The starting design is a 71-residue minibinder that lays one of its strands along the sheet edge of a universal stress protein from Natrialbaceae.

Target sequence: MYNTILVPTDGSPGVEPAIDNALELAQRYDASVHAISVIDSAELMELDYLGDRTAFEQTIEPLEDAAKDAVQTVEARARAEDADLEVVTVVRQGTPFETILEYADHVDADLIVMGTHGRRGLSRYLLGSTTERIVRASPVPVLTVRFSVDGE

Starting binder: QLVFVDVTYEGQTVAIPVDDGGTVLIFNPPDDPDADILIVVFIDEDGNVKVGEIPKDADDLDEEIEDFINR

Folding the sequences together gives this model.
């Protein structure tokens, strides 16, 4: 069954259903949950190109803080639901889909749980670009969980 | 209280949570992971299960999944 479940998260409301499902699966299977947030290196590279050190520092710190908050939210949720649940939080920099897949291989993840890009009022099932790339390339199952259209 | 649905494929059974928005499980065929297809399992909000295949190299994977769900 599942032993290691990977949950990529950017802290947005769109990922909340994926977090919910991953935590329920982890409790059911006594699996560990790894929450990963990836700071997109393409954003960092654009800032470095401009050569404005002050703008670079003012931009990178909020991105790092947001990534930490995103994974810490998963850990807090997990602790509130089950104190014995094993949760690992990770922040990385890189190309999101490549970094997620490399980390999944590194920890021998056997399931990746991701949110979808649901816009308010849309009936269409929509993967995000990162999710689509992962679905095409992942050697392990990917569970996609639709974002609620009634959420804020 | 979350409801789970058992999904069995090629002798392996996993429980998947039922979600109001539905869930889609996507994986490579276990016997031929290099095949041109992905196995797709859709679980609707009522726990009904639909299993199918989509092209791995489709130009628009969202459209393939949407078509499968609405078949």
């Amino acid at each position: 069954m599942y032993n290691t479940i990977l949950v990529p998260t950017d802290g947005s409301p769109g990922v909340e259903p994926a977090i919910d499902n991953a935590l329920e699966l982890a409790q059911r299977y006594d699996a560990s949950v790894h929450a990963i947030s990836v700071i997109d290196s393409a954003e960092l590279m654009e800032l470095d190109y401009l050569g404005d050190r002050t703008a670079f520092e003012q931009t990178i710190e909020p991105l790092e803080d947001a990534a930490k908050d995103a994974v810490q939210t998963v850990e807090a949720r997990a602790r509130a639901e089950d104190a014995d649940l094993e949760v690992v939080t990770v922040v990385r920099q890189g190309t999101p889909f490549e970094t997620i897949l490399e980390y999944a291989d590194h920890v021998d993840a056997d399931l990746i749980v991701m949110g979808t890009h649901g816009r308010r009022g849309l009936s269409r099932y929509l993967l995000g670009s990162t999710t689509e790339r992962i679905v095409r390339a992942s050697p392990v199952p990917v569970l996609t969980v639709r974002f609620s259209v009634d959420g804020e | 209280q979350l409801v789970f649905v058992d999904v069995t494929y090629e002798g392996q059974t996993v429980a998947i949570p039922v979600d109001d928005g539905g869930t889609v499980l996507i994986f490579n065929p276990p016997d031929d992971p290099d095949a041109d297809i992905l196995i797709v399992v859709f679980i609707d909000e009522d726990g009904n299960v639909k299993v199918g295949e989509i092209p791995k190299d489709a130009d628009d994977l969202d459209e393939e999944i949407e078509d499968f769900i609405n078949r």

On the binder's third strand, Val24 and Ile26 pair backbone to backbone with target Thr144 and Val142. To one side, binder Phe4, Ala15 and Pro17 meet the target helix that carries Asn21, Glu24, Leu25, Arg28 and Tyr29. To the other, the binder's helix covers target Arg124 through Leu127 and reaches Arg136. All structures and effects described here are computed predictions, judged at the interface rather than measured.

For this binder, Gly22Leu is predicted to hinder binding. The glycine, on the third strand, only grazes the target, whereas leucine rests against target Tyr125 and Arg146 and adds a backbone hydrogen bond with the latter. However, binder Asp19 loses target Val145, and binder Leu61 loses target Val135. The added bulk may disturb the fit elsewhere.

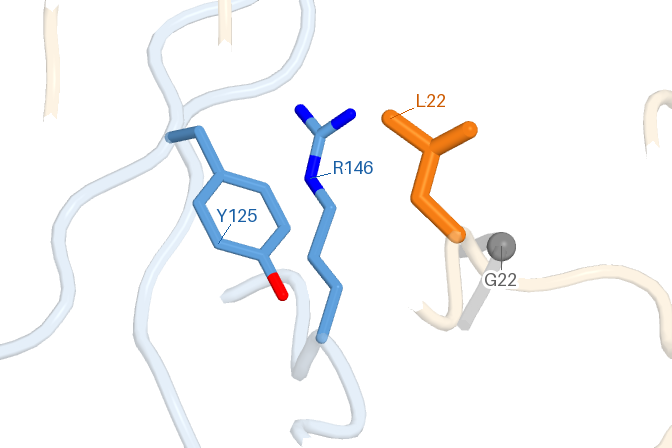
Gly22Leu beside target Tyr125 and Arg146, with the old side chain in gray, the new one in orange and target residues in blue. Throughout, dashed lines are the polar contacts of just the one model drawn; the text follows the consensus of the predictions, so the two can differ.

After Leu25Gly, the predicted affinity is far lower. Binder Leu25 sits between the two paired positions of the third strand and leans on target Leu143, which glycine hardly reaches. Binder Ala15 and Asp19 also lose hydrogen bonds to the target helix. Glycine probably both removes hydrophobic cover and loosens the pairing strand.

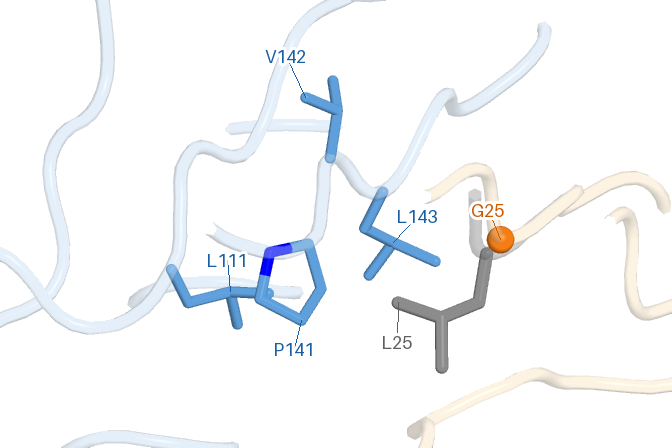
Leu25Gly with target Leu111, Pro141, Val142 and Leu143.

Swapped into the starting design, Val14Tyr + Phe27Met boosts modelled binding. On the second strand, valine touches target Tyr2, while tyrosine lies against target Pro141. Met27, on the third strand, keeps the phenylalanine's contact with that same proline. The backbone hydrogen bond of binder Ala15 moves from target Tyr29 to Tyr2. Aromatic rings stack well on proline, a plausible source of the gain, though this mutant does not separate the swaps. It becomes the parent sequence.

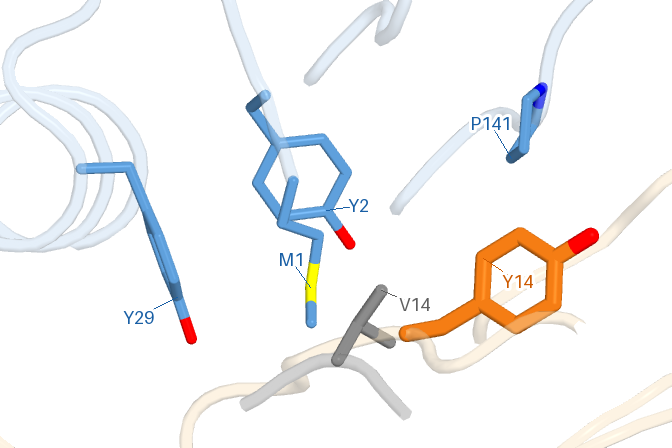
Val14Tyr with target Met1, Tyr2, Tyr29 and Pro141.

The interface of Pro17Ser + Ile69Leu is predicted to be worse than that of the parent sequence. Pro17, on the second strand, nestles among target Asn21, Leu25 and Leu143. Serine hydrogen-bonds to Asn21 but gives up Leu143. In the binder's helix, either residue at 69 touches target Tyr125. Lost nonpolar contact at 17 may be the cost, but the helix swap could contribute.

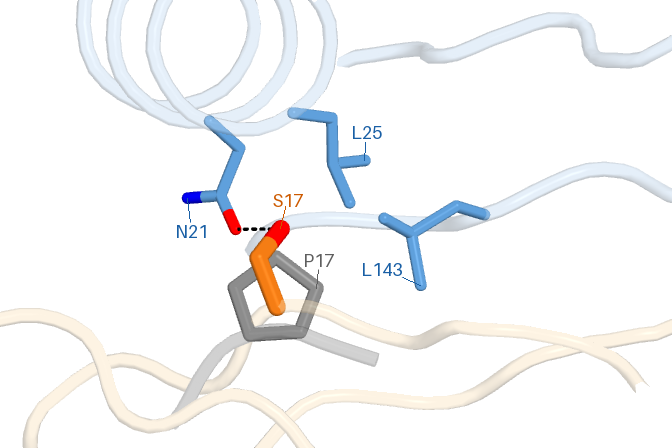
Pro17Ser with target Asn21, Leu25 and Leu143.

Ala15Pro is computed to be binding-neutral. Like alanine, proline at this second-strand position contacts target Met1 and Tyr29 and makes a backbone hydrogen bond to target Tyr2. It adds packing against Tyr2, while binder Ile69 slips off target Tyr125. The site appears to accept a compact ring, but the parent sequence keeps alanine.

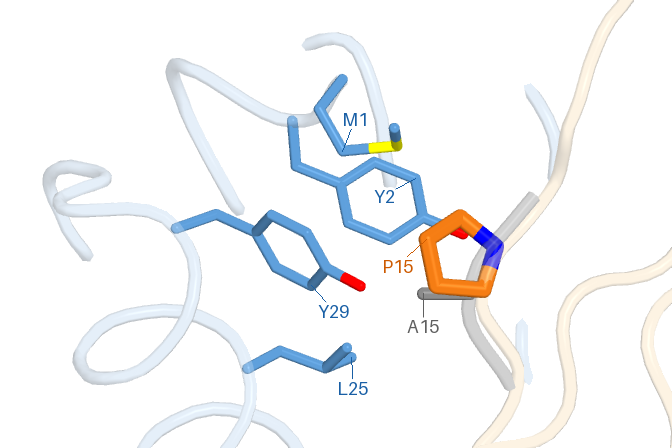
Ala15Pro with target Met1, Tyr2, Leu25 and Tyr29.

After Gly21Trp, the expected affinity is about the same. The loop glycine only brushes target Arg146, and tryptophan lies across both Arg146 and Ser148. Covering these polar residues near the target's tail apparently earns little, and the swap is not kept.

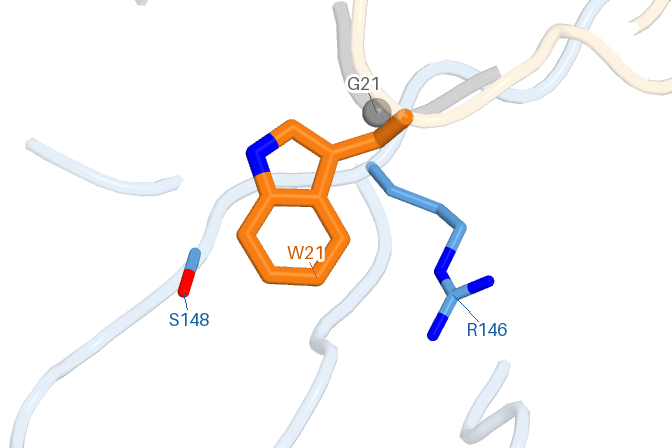
Gly21Trp with target Arg146 and Ser148.

Introduced into the parent sequence, Thr23Asn strengthens predicted binding. Threonine on the third strand touches target Val145. Asparagine instead contacts target Leu143 and hydrogen-bonds to target Asn21, while binder Leu2 gains a backbone hydrogen bond to target Glu24. The amide reaches farther than a threonine hydroxyl and probably helps tie the pairing strand to the target helix. Asn23 is carried forward.

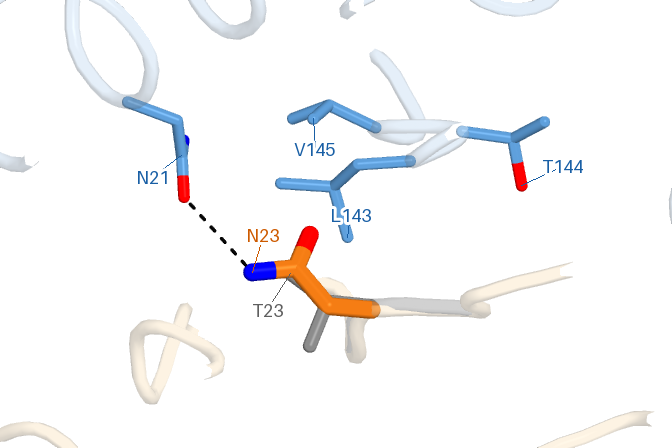
Thr23Asn with target Asn21, Leu143, Thr144 and Val145.

For Tyr14Phe + Asp19Gly, the modelled interface is worse than the parent's. Phenylalanine still meets target Pro141, but glycine in the loop forfeits the aspartate's hydrogen bond to target Asn21. The bond from binder Leu2 to target Glu24 goes too. The missing aspartate is a reasonable suspect, although the loss of the tyrosine hydroxyl cannot be excluded.

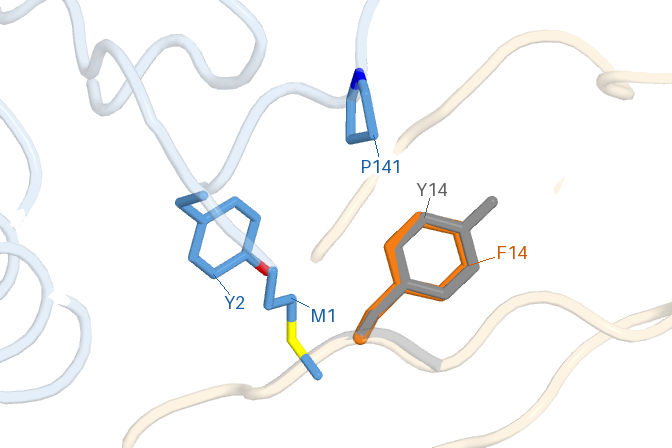
Tyr14Phe with target Met1, Tyr2 and Pro141.

For this binder, Pro17Leu + Ile26Val is predicted to hinder binding severely. On the third strand, valine preserves the isoleucine's contact with target Val135 and its pairing with Val142. Leucine at 17, however, loses the proline's seat on target Asn21, Leu25 and Leu143 and merely skims the surface, and binder Leu2 and Ala15 shed contacts as well. This suggests that the site needs proline's shape more than general hydrophobicity, though neither swap is tested alone.

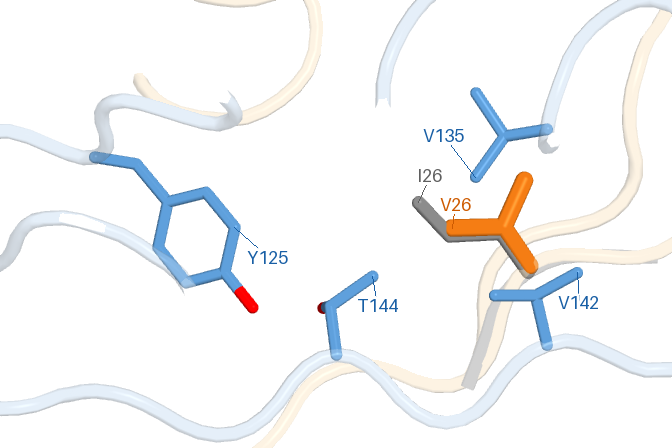
Ile26Val with target Tyr125, Val135, Val142 and Thr144.

After Leu2Asp, the computed affinity is essentially unchanged. Leucine, in the binder's opening loop, touches target Asn21 and Glu24 and makes a backbone hydrogen bond to the latter. Aspartate drops these contacts and puts a negative charge near that glutamate. The contacts do not explain why this is tolerated. Leucine stays.

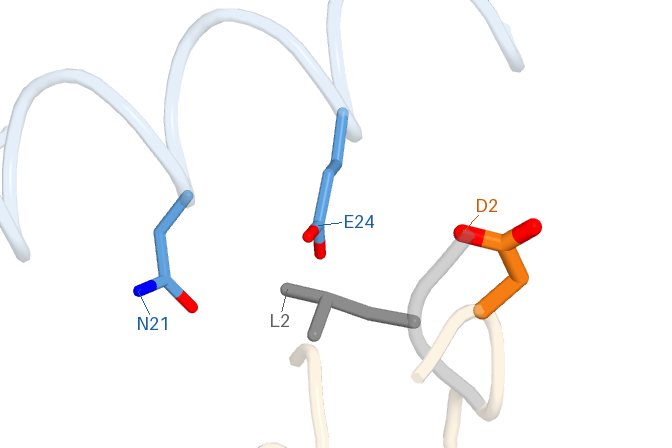
Leu2Asp with target Asn21 and Glu24.

Swapped into the parent sequence, Phe4Trp sharply impairs modelled binding. Both rings reach from the first strand to target Glu24, Leu25 and Arg28, and binder Asn28 even gains a hydrogen bond to the backbone of target Arg136. These contacts do not account for the drop. The larger indole may simply fit the helix face less well.

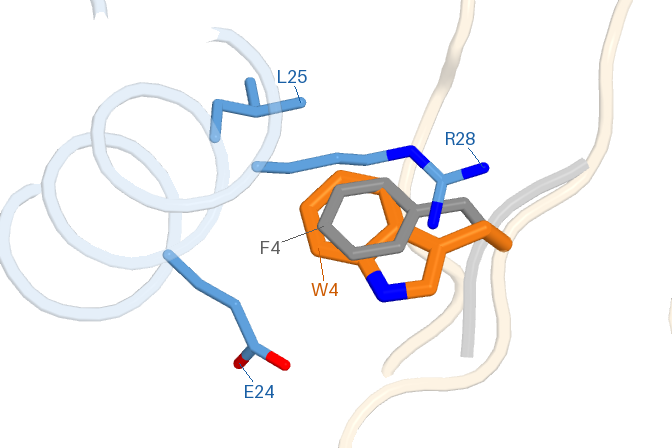
Phe4Trp with target Glu24, Leu25 and Arg28.

The interface of Tyr14Leu is expected to be worse than that of the parent sequence. Leucine keeps target Pro141 and adds Tyr2, but its strand neighbours, binder Thr13 and Ala15, both lose target Met1. This single swap shows that tyrosine is preferred here, perhaps because a flat ring on the proline positions the second strand against the target's N-terminus.

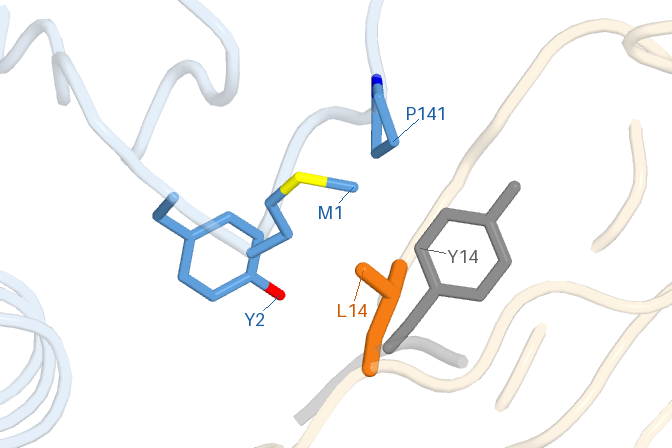
Tyr14Leu with target Met1, Tyr2 and Pro141.

Ala15Lys is predicted to hinder binding greatly. The backbone hydrogen bond to target Tyr2 survives, but the alanine's packing against target Met1 and Tyr29 does not, and binder Thr13 also comes away from Met1. Since proline is tolerated, the site probably suits a compact nonpolar residue and cannot house a long, charged one.

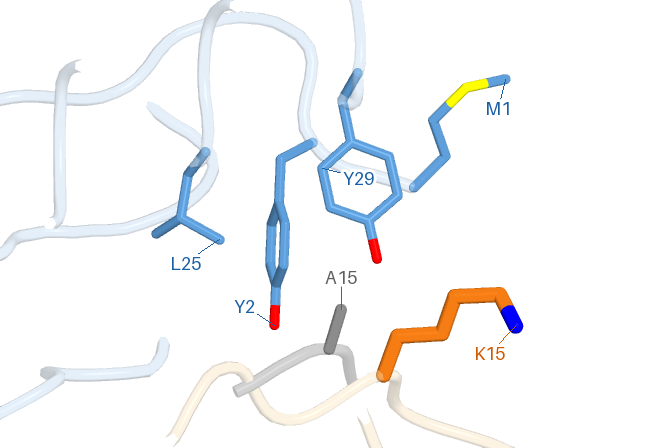
Ala15Lys with target Met1, Tyr2, Leu25 and Tyr29.

After Leu2Asp + Asp20Thr, the modelled affinity is far lower. Binder Asp2 again sits by the like charge of target Glu24, while loop position 20 has no lasting contact with the target as either residue. Leu2Asp alone is neutral, which points to Asp20Thr or to the combination, but the contacts offer no clear mechanism.

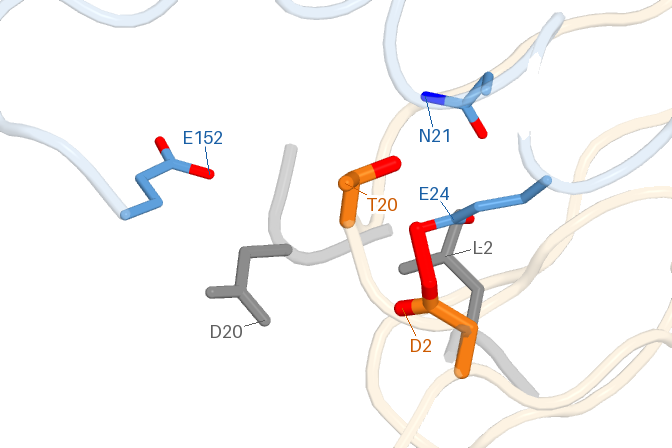
Leu2Asp + Asp20Thr with target Asn21, Glu24 and Glu152.

Placed in the parent sequence, Phe4Lys + Ala15Leu strongly impairs predicted binding. Lysine abandons the phenylalanine's hold on target Glu24, Leu25 and Arg28. Leucine retains the backbone bond to target Tyr2 but loses Met1 and Tyr29. Two footholds on the target helix thus vanish together, and either loss could matter. A positive charge is also likely to be a poor partner for target Arg28.

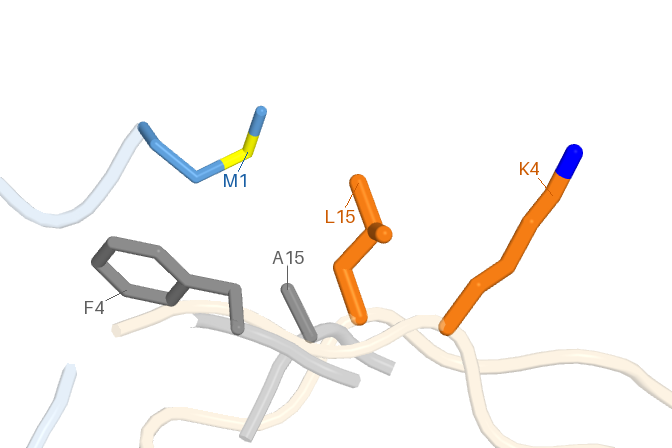
Phe4Lys + Ala15Leu with target Met1, the old binder laid onto the new pose.

For Asp20Ser, the computed interface is about equal to the parent's. Neither side chain steadily engages the target, and aspartate is retained. The charge at 20 therefore seems dispensable, so the drop in the threonine-containing mutant may reflect branching in the loop or an interplay with Leu2Asp.

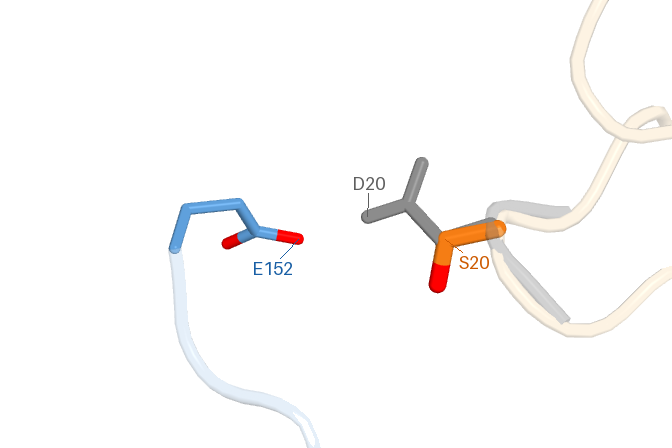
Asp20Ser with target Glu152.

For this binder, Asp6Glu + Glu63Asp is predicted to help binding. On the first strand, Asp6 scarcely reaches target Tyr29, whereas the longer glutamate rests on target Met1. In the helix, the shorter Asp63 turns a glancing contact with target Arg124 into a salt bridge. Binder Asn23 and Leu61 pick up target Val145 and Val135, respectively, though the helix loses packing on target Leu127. Charge is unchanged, so better-matched side-chain length at one or both sites is the likely reason. Both swaps are kept.

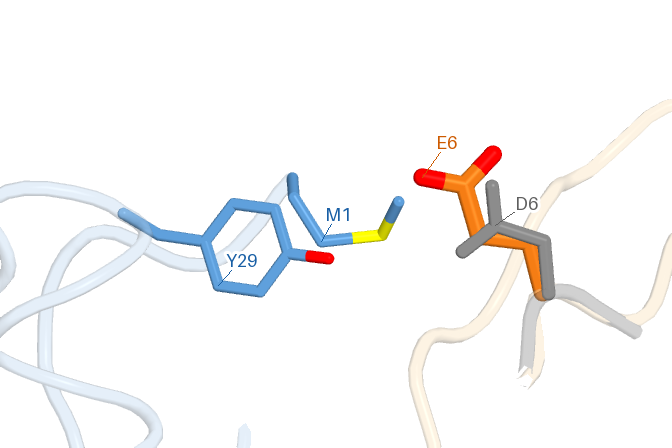
Asp6Glu with target Met1 and Tyr29.

After Phe4Gln + Tyr14Val, the expected affinity is much lower. Glutamine still touches target Leu25 and Arg28 and hydrogen-bonds to the arginine, but loses Glu24. Valine makes only faint contact with target Pro141, and binder Ala15 and Asp19 lose their links to target Met1 and Asn21. One new side-chain bond at position 4 apparently cannot make up for removing two aromatic rings.

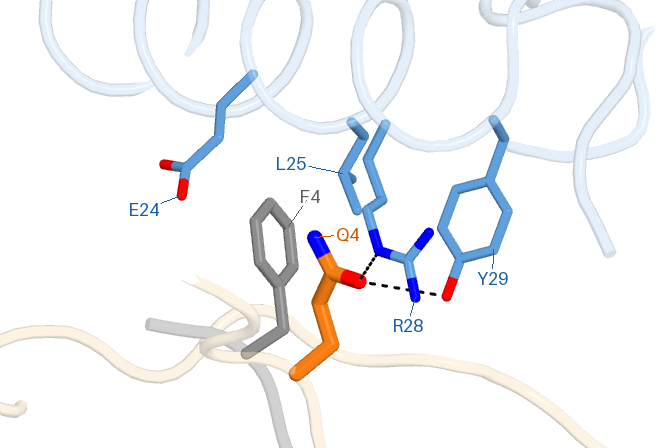
Phe4Gln with target Glu24, Leu25, Arg28 and Tyr29.

The best design overall carries Asp6Glu + Val14Tyr + Thr23Asn + Phe27Met + Glu63Asp. It is predicted to bind far better than the starting design, and its interface is modelled with confidence.

Final binder: QLVFVEVTYEGQTYAIPVDDGGNVLIMNPPDDPDADILIVVFIDEDGNVKVGEIPKDADDLDDEIEDFINR

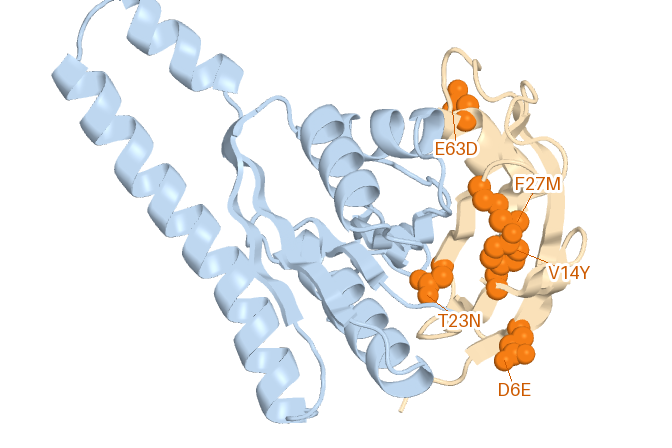
The whole final complex, with the target in pale blue, the binder in pale orange and the side chains that differ from the start as orange spheres.

Against this target, the predictions favor a binder strand that pairs with target Val142 and Thr144 and carries a hydrophobic side chain, here binder Leu25, over target Pro141 and Leu143. Around that strand they favor close-fitting binder residues: phenylalanine at 4 against the target helix, tyrosine at 14 on target Pro141, and a compact alanine or proline at 15. Asparagine at 23 supplies a hydrogen bond to target Asn21. Support for binder Pro17, Asp19, Met27, Glu6 and Asp63 comes only from double mutants, so their individual roles, including the salt bridge to target Arg124, are less certain.

The predictions disfavor glycine at binder position 25, tryptophan at 4, lysine at 15 and leucine at 14 or 22, as well as the double mutants that make position 4 polar. Binder positions 2, 20 and 21 each tolerate a single swap without benefit, but Leu2Asp + Asp20Thr is best avoided. Extra contact at one residue is a poor guide on its own, and the modelled gains come with the strand pairing and the close fit against the target helix still in place.